# Antibody variants against a Moraxella WG repeat-containing protein

The target is a WG repeat-containing protein from Moraxella: MNHLPQGLRKLLLIALISAACFAQPTWANIWECHKPQVAGYTRVSCLSEGLAWVQKDGKWGYINKTGKVVIPLQYDDAYSFYEGLAVVKKDGKYGFINKTGKIIVPLQYDDVGAFYEGLAWVYKDGEEFYINKQGQRVD

The starting antibody Fv, with heavy (H:) and light (L:) chains each numbered sequentially, is: VH: QVQLQQSGAELARPGASVKLSCKASGYVFVLYNISWVKQRTGQGLEWIGENIFLKEDAYHNEKFRGKATLTADKSSSTAYVQLSSLTSEDSAVYFCARGGGIISFEYWGQGTLVTVSA VL: DVLMTQTPLSLPVSLGDQASISCRSSQSLVRSSGITLLEWYLQKPGQSPKLLIYKASDRASGVPDRFSGSGSGTDFTLKISRVEAEDLGVYYCFQNRHYPYTFGGGTKLEIK

A model of the two together, with the target as the first chain:
Amino acid sequence: MNHLPQGLRKLLLIALISAACFAQPTWANIWECHKPQVAGYTRVSCLSEGLAWVQKDGKWGYINKTGKVVIPLQYDDAYSFYEGLAVVKKDGKYGFINKTGKIIVPLQYDDVGAFYEGLAWVYKDGEEFYINKQGQRVD
Amino acid sequence: QVQLQQSGAELARPGASVKLSCKASGYVFVLYNISWVKQRTGQGLEWIGENIFLKEDAYHNEKFRGKATLTADKSSSTAYVQLSSLTSEDSAVYFCARGGGIISFEYWGQGTLVTVSA
Amino acid sequence: DVLMTQTPLSLPVSLGDQASISCRSSQSLVRSSGITLLEWYLQKPGQSPKLLIYKASDRASGVPDRFSGSGSGTDFTLKISRVEAEDLGVYYCFQNRHYPYTFGGGTKLEIK
């Protein structure tokens, strides 16, 4: 049974491109959440799977529920954790990290989607395809 | 099948508020963005903003500051736009569309007509 | 905001004609990766918009090859090689490179 037939484009993916925007003064939380109580950051996300992203001086990292930095502020953009992985961006390239900050999928993609059922959509060098959690192309 | 089902037409008086819904099915809701697009009768398309579920946040077009508020309910896979302090300028069809990534709006809701009349 | 200027506003055609629609943006729509974030939509009366072209030149799924998009930077063109009745409606260009995302004003393709 082919698990990649139609819908390759239909499994397209979070608008990670839009994440380069300025702080928005009329932000509205999509849902209620508890944020770590911390000072010194421009933005702090909700906790997701025990971590919250933080932004300061144009760099993103992650803190835990007590405000301790778990993943140092080093990325140009960062997303909340979903099923143990988070999308991060550095130097114009996207990749995936785990909750300890280990790079699971190297930052080499021009755009990515989140993993779903072990597959993530990626865009690299004018070509779109799926990868598994080892970063290997699947067709 | 990816499907975006929007709530029914609204008739409102000036100064009131309405909350429009967009129920998603056929995909994992939090993995995609939902945008809202306004179209006045006989006019073009205007982007209101988007829910960015994996950032747990929404971006609002400054033109709609104080007018439109984007929210969602994860448990029902439903996105909302609330329009406040309605005027005749808010009379329009409002579309939701699934976005994200390099391809923006491959799937659209059917639109919700809002009519504001004295 | 990025201004998207479409010309012409109205394009009368006979069936079988070639059609060409221009879209110009006030800022570059190219990312540092080289991706051009310009799309084309067709809206028929009483319907939701339908995606035709993304990345300036790539056809969306199910879109006939008589539709082609071209251009880069700030100057873009949608061409229809042989207009059919199902192609009539309003065409919009759209950019998702810069917040806020913006549409062009539209081009109405209609029968002479």

Every complex described here is a computer model, and every binding outcome is predicted from such models rather than measured.

## H:G101->N

Q: What happens when H:G101, in CDR-H3, becomes asparagine?

A: Predicted affinity stays about level with the starting design. Glycine only grazes target D111, whereas asparagine rests against that aspartate and hydrogen-bonds to it, and the antibody shifts on the target. The new bond may do no more than repay the cost of taking both polar groups out of water. The starting sequence remains the working design.

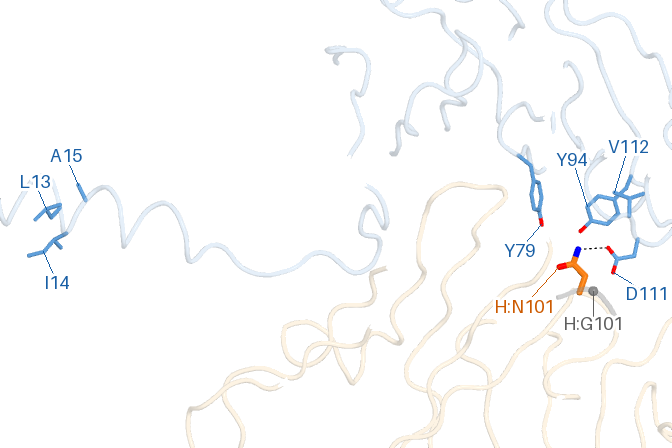
H:G101->N is shown with the old residue in gray, the new one in orange and target residues, including Y79, Y94 and D111, in blue. Each close-up shows one of several predicted models, with close polar atoms joined by dashes; the description keeps to bonds found in a majority of the models.

## L:R59->Y

Q: How does tyrosine compare with arginine at L:R59, in CDR-L2?

A: Computed binding is essentially unchanged. Arginine has no lasting contact with the target, and tyrosine only brushes target Q6. The binding position also moves, and H:I102 loses its packing against target Y123. This change is not kept.

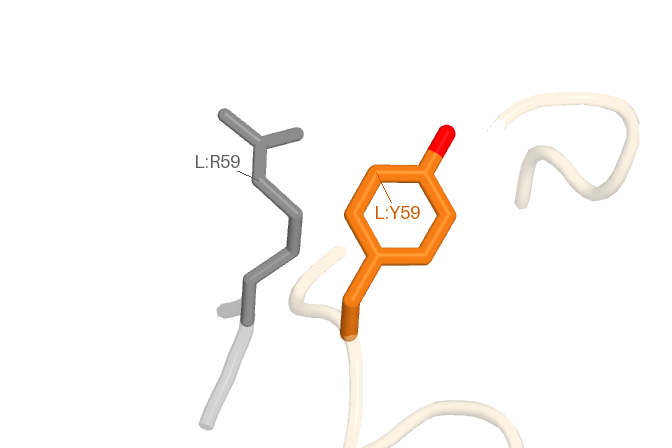
L:R59->Y is shown, with no target residue near enough to draw.

## L:Y101->I

Q: What does replacing L:Y101, in CDR-L3, with isoleucine do?

A: The predicted effect is neutral. The antibody sits differently, but neither the aromatic ring nor the smaller, branched side chain engages the target consistently, which may be why the exchange matters little. The working design keeps tyrosine.

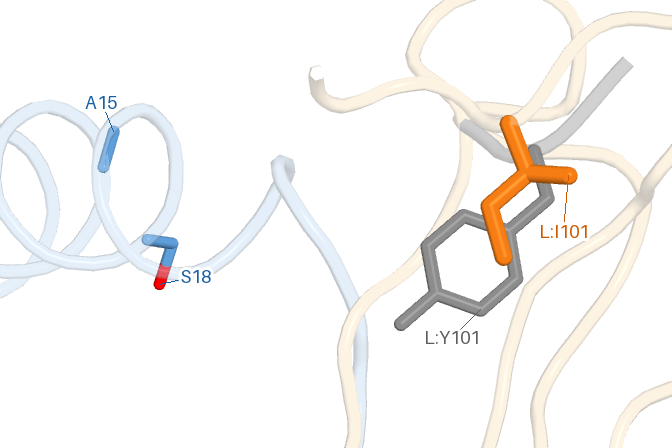
L:Y101->I appears with target A15 and S18.

## H:Y107->D

Q: What follows from putting aspartate in place of H:Y107, in CDR-H3?

A: The variant is predicted to bind about as well as the working design. Trading a large ring for a short acid is chemically drastic, but neither has a regular partner on the target. The complex rearranges and H:V30 no longer rests on target Y82, without an evident net cost. The change is set aside.

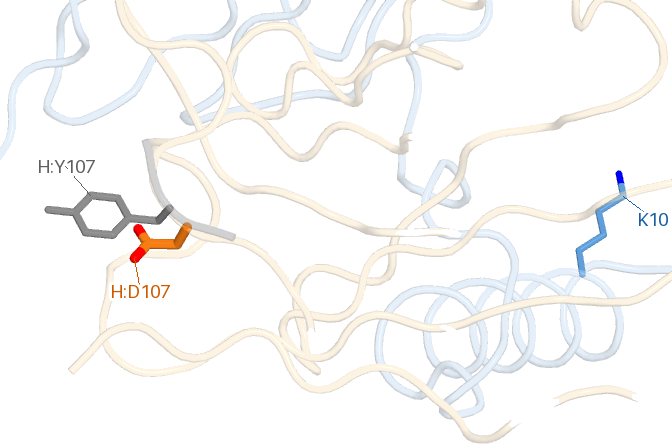
H:Y107->D is drawn with target K10.

## H:I102->M

Q: How does the design fare with methionine at H:I102, in CDR-H3?

A: Predicted affinity is higher. Methionine lies against target D111, W121 and Y123, just as isoleucine does. Its longer, more flexible side chain may fit this largely aromatic patch more closely, and sulfur often interacts well with aromatic rings.

The antibody also repositions, gaining a hydrogen bond from H:E56 to target S80 and a salt bridge from L:K55 to target E128, so some of the benefit may arise elsewhere. This variant becomes the working design.

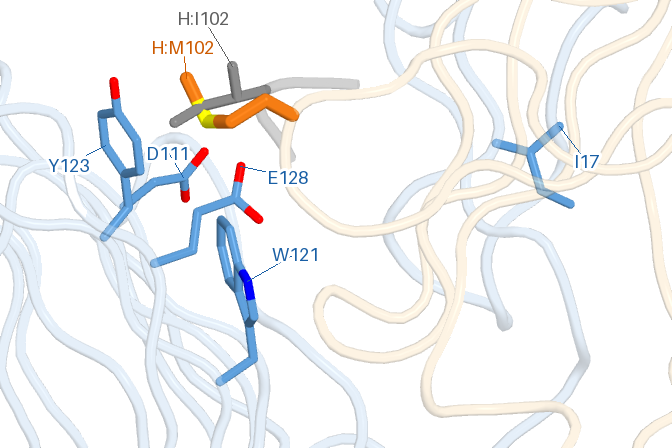
H:I102->M is shown among target I17, D111, W121, Y123 and E128.

## H:E56->H

Q: What is the effect of turning H:E56, in CDR-H2, into histidine?

A: Computed binding goes up. Glutamate sits against target W31 and C46 and hydrogen-bonds to target S80. Histidine keeps the C46 contact and the S80 bond, though it lacks the W31 contact in this model. As the antibody resettles, H:L54 gains packing against target A114.

A plausible reading is that this site suits a mostly neutral ring that can hydrogen-bond without bringing a negative charge into the interface. The change joins H:I102->M in the working design.

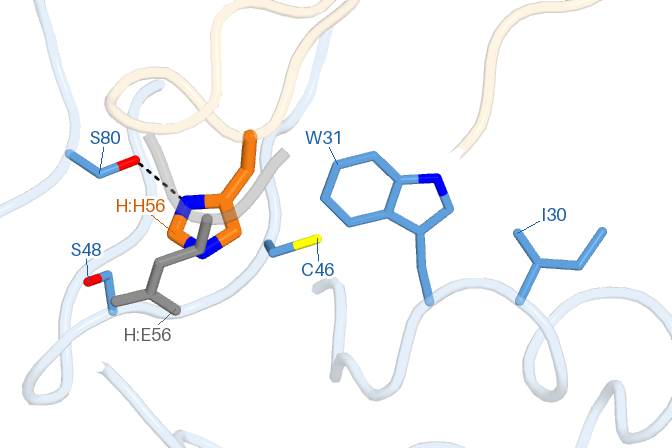
H:E56->H appears with target I30, W31, C46, S48 and S80.

## H:G100->N

Q: What happens if H:G100, in CDR-H3, becomes asparagine?

A: The variant is expected to be a weaker binder. Neither residue holds a contact with the target, so direct interactions do not explain the loss. The binding position moves, perhaps because the loop depends on glycine's small size or backbone freedom. Glycine stays.

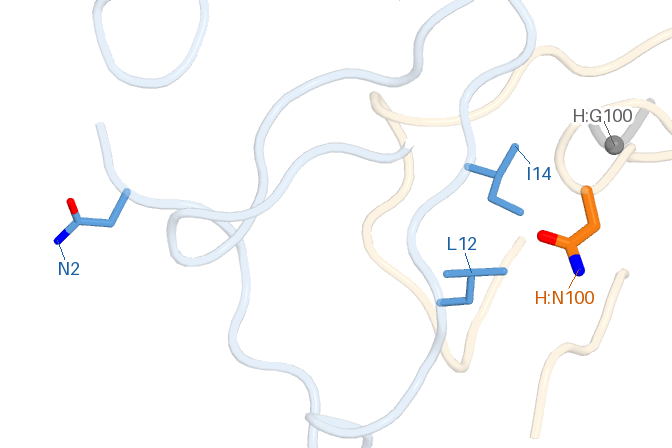
H:G100->N is drawn with target N2, L12 and I14.

## H:I103->Q

Q: How does glutamine do in place of H:I103, also in CDR-H3?

A: Predicted affinity is much lower. The antibody moves, but neither side chain has a stable target partner, leaving the large drop unexplained by contacts. Isoleucine may provide hydrophobic support within the antibody that positions neighboring H:M102, a job polar glutamine would do poorly. The working design retains isoleucine.

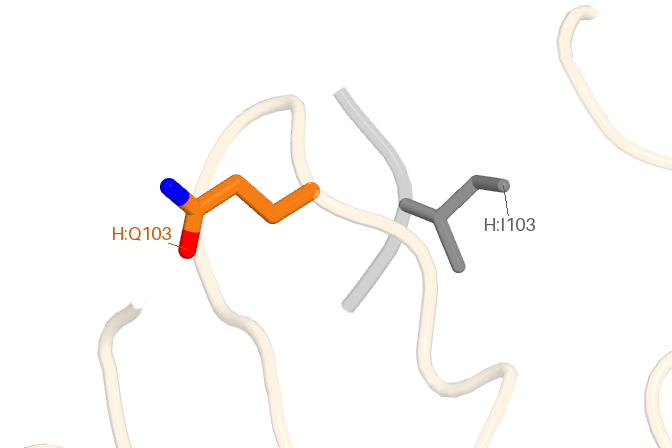
H:I103->Q is shown, with no target residue within drawing range.

## H:G100->P

Q: What does proline do at H:G100?

A: Computed binding goes down. Like glycine, proline makes no persistent contact with the target. The complex rearranges and H:D57 gains a hydrogen bond to the backbone of target A28, which does not prevent the decline.

Asparagine and proline are very different, yet both add bulk and restrict the backbone relative to glycine. Their shared result suggests that the loop needs room or flexibility here, and H:G100 is kept.

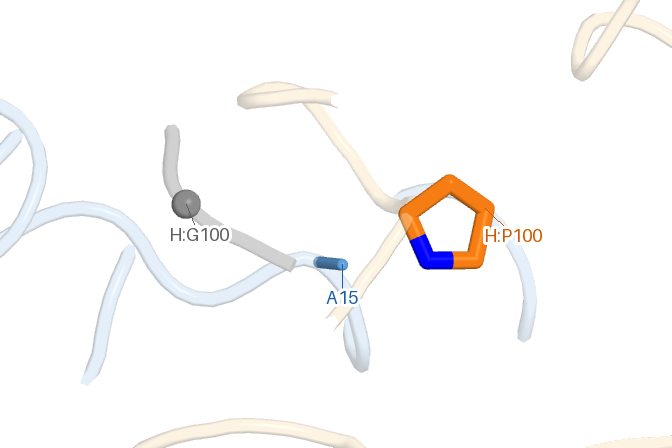
H:G100->P is shown near target A15, with the old binder laid onto the new pose.

## H:F105->L

Q: What comes of exchanging H:F105, in CDR-H3, for leucine?

A: The variant is predicted to bind better. Neither residue reliably touches the target, so the contacts offer no direct explanation. Leucine is still hydrophobic but smaller, and it may let the loop settle differently, which would fit the accompanying shift in binding position. The working design now carries H:E56->H + H:I102->M + H:F105->L.

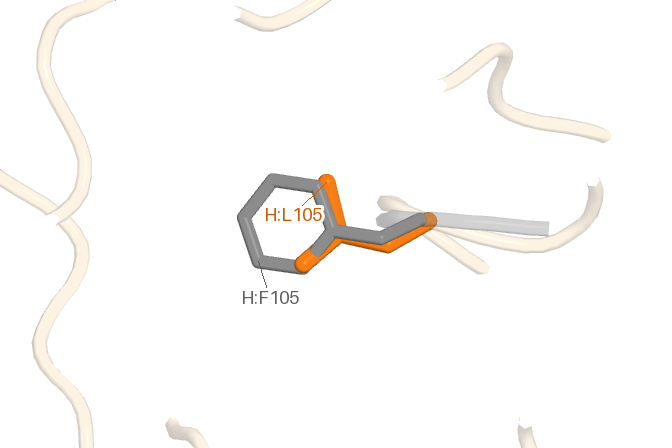
H:F105->L is pictured, with no target residue close enough to include.

## H:G101->H

Q: How does the design respond to histidine at H:G101?

A: The predicted effect is positive. In the working design, glycine only skims target W121. Histidine both leans against that tryptophan and hydrogen-bonds to it.

Asparagine at this position also adds packing and a hydrogen bond, but with target D111 and without a predicted gain. Pairing a polar ring with W121 may therefore be what helps, although the two changes are made in different backgrounds. Histidine is carried forward.

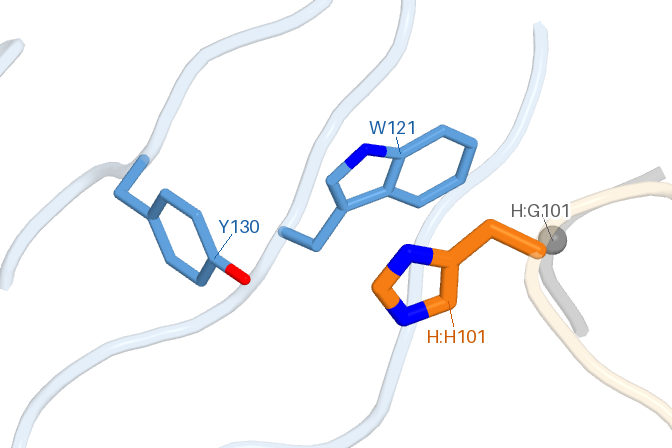
H:G101->H appears with target W121 and Y130.

## H:Y59->F

Q: What happens when H:Y59, in CDR-H2, loses its hydroxyl to become phenylalanine?

A: Predicted affinity is about the same. Tyrosine has no settled contact with the target, while phenylalanine lies against target T26 and W27. The more hydrophobic ring is a reasonable partner for tryptophan, but this extra contact seems to add little. Tyrosine remains.

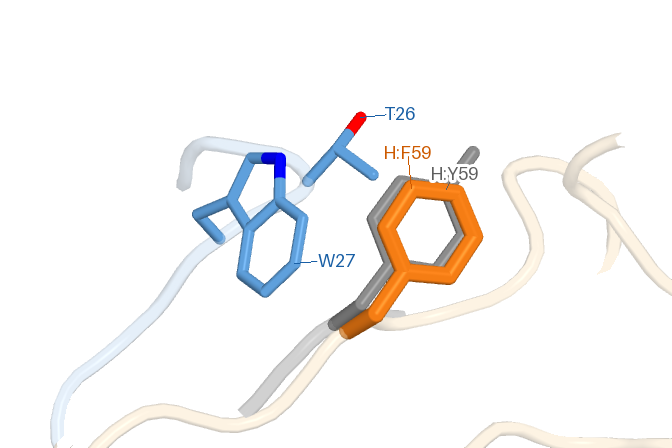
H:Y59->F is drawn beside target T26 and W27.

## H:M102->I

Q: What if H:M102 returns to isoleucine in the current working design?

A: The variant is predicted to bind worse. Isoleucine still meets target W121 and Y123 but loses methionine's contact with target D111. The hydrogen bond between H:H101 and target W121 also disappears, as does the packing of H:V30 against target Y82.

Methionine thus comes out ahead in both backgrounds, possibly because its fit helps other residues reach their partners. It stays in the working design.

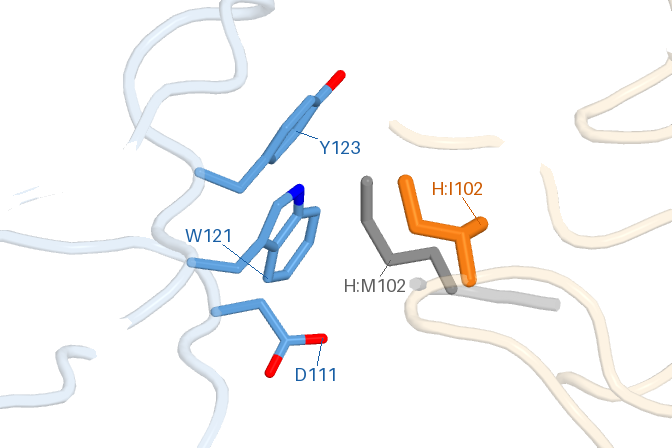
H:M102->I is shown with target D111, W121 and Y123.

## L:S33->V

Q: How does valine compare with serine at L:S33, in CDR-L1?

A: Computed binding holds roughly steady. Serine rests against target D110, and the bulkier, nonpolar valine does not maintain that contact. This suggests that the contact contributes little. The working design keeps serine.

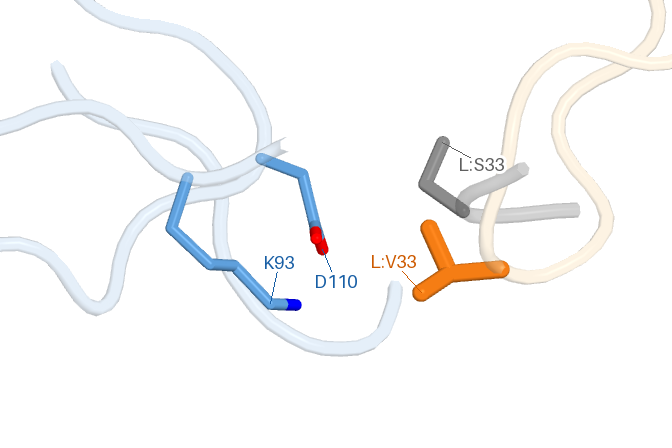
L:S33->V appears with target K93 and D110.

## The resulting design: H:E56->H + H:G101->H + H:I102->M + H:F105->L

The best design overall has much higher predicted affinity than the start, and its interface is modeled with confidence. Its sequence is: VH: QVQLQQSGAELARPGASVKLSCKASGYVFVLYNISWVKQRTGQGLEWIGENIFLKHDAYHNEKFRGKATLTADKSSSTAYVQLSSLTSEDSAVYFCARGGHMISLEYWGQGTLVTVSA VL: DVLMTQTPLSLPVSLGDQASISCRSSQSLVRSSGITLLEWYLQKPGQSPKLLIYKASDRASGVPDRFSGSGSGTDFTLKISRVEAEDLGVYYCFQNRHYPYTFGGGTKLEIK

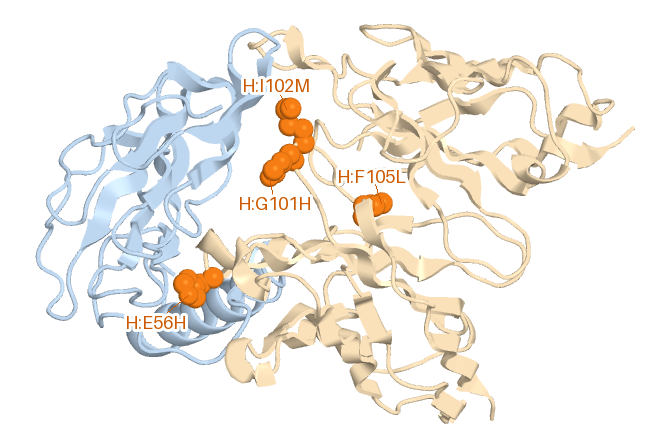
The whole final complex is shown with the target in pale blue, the antibody in pale orange and the side chains that differ from the start as orange spheres.

## What this target wants from a binder

The predictions favor an interface led by the heavy chain, with hydrophobic side chains covering the target's aromatic residues. In the final model, H:V28, H:V30 and H:L31 cover the patch formed by target Y82 and Y116, and H:F53 meets target I30 and W31. H:L54 lies against target Y79, Y82 and A114 while its backbone hydrogen-bonds to target S80.

Complementary charges accompany this packing: H:K55 pairs with target D77, H:D57 with target R43, and L:R31 with target D111. L:I35 and L:K55 both engage target Y123. None of these antibody positions is varied, so their importance is inferred from the model alone.

Among the tested positions, the predictions favor polar rings that both pack and hydrogen-bond: H:H56 beside target W31, C46 and S80, and H:H101 against target W121. They also prefer flexible H:M102 to branched isoleucine at target D111, W121 and Y123.

Away from direct contact, they favor glycine at H:G100, hydrophobic H:I103, and the smaller H:L105 over phenylalanine, probably through effects on the shape of CDR-H3. They argue against asparagine or proline at H:G100 and, most strongly, glutamine at H:I103. An added contact alone does not ensure higher predicted affinity, as H:G101->N and H:Y59->F show.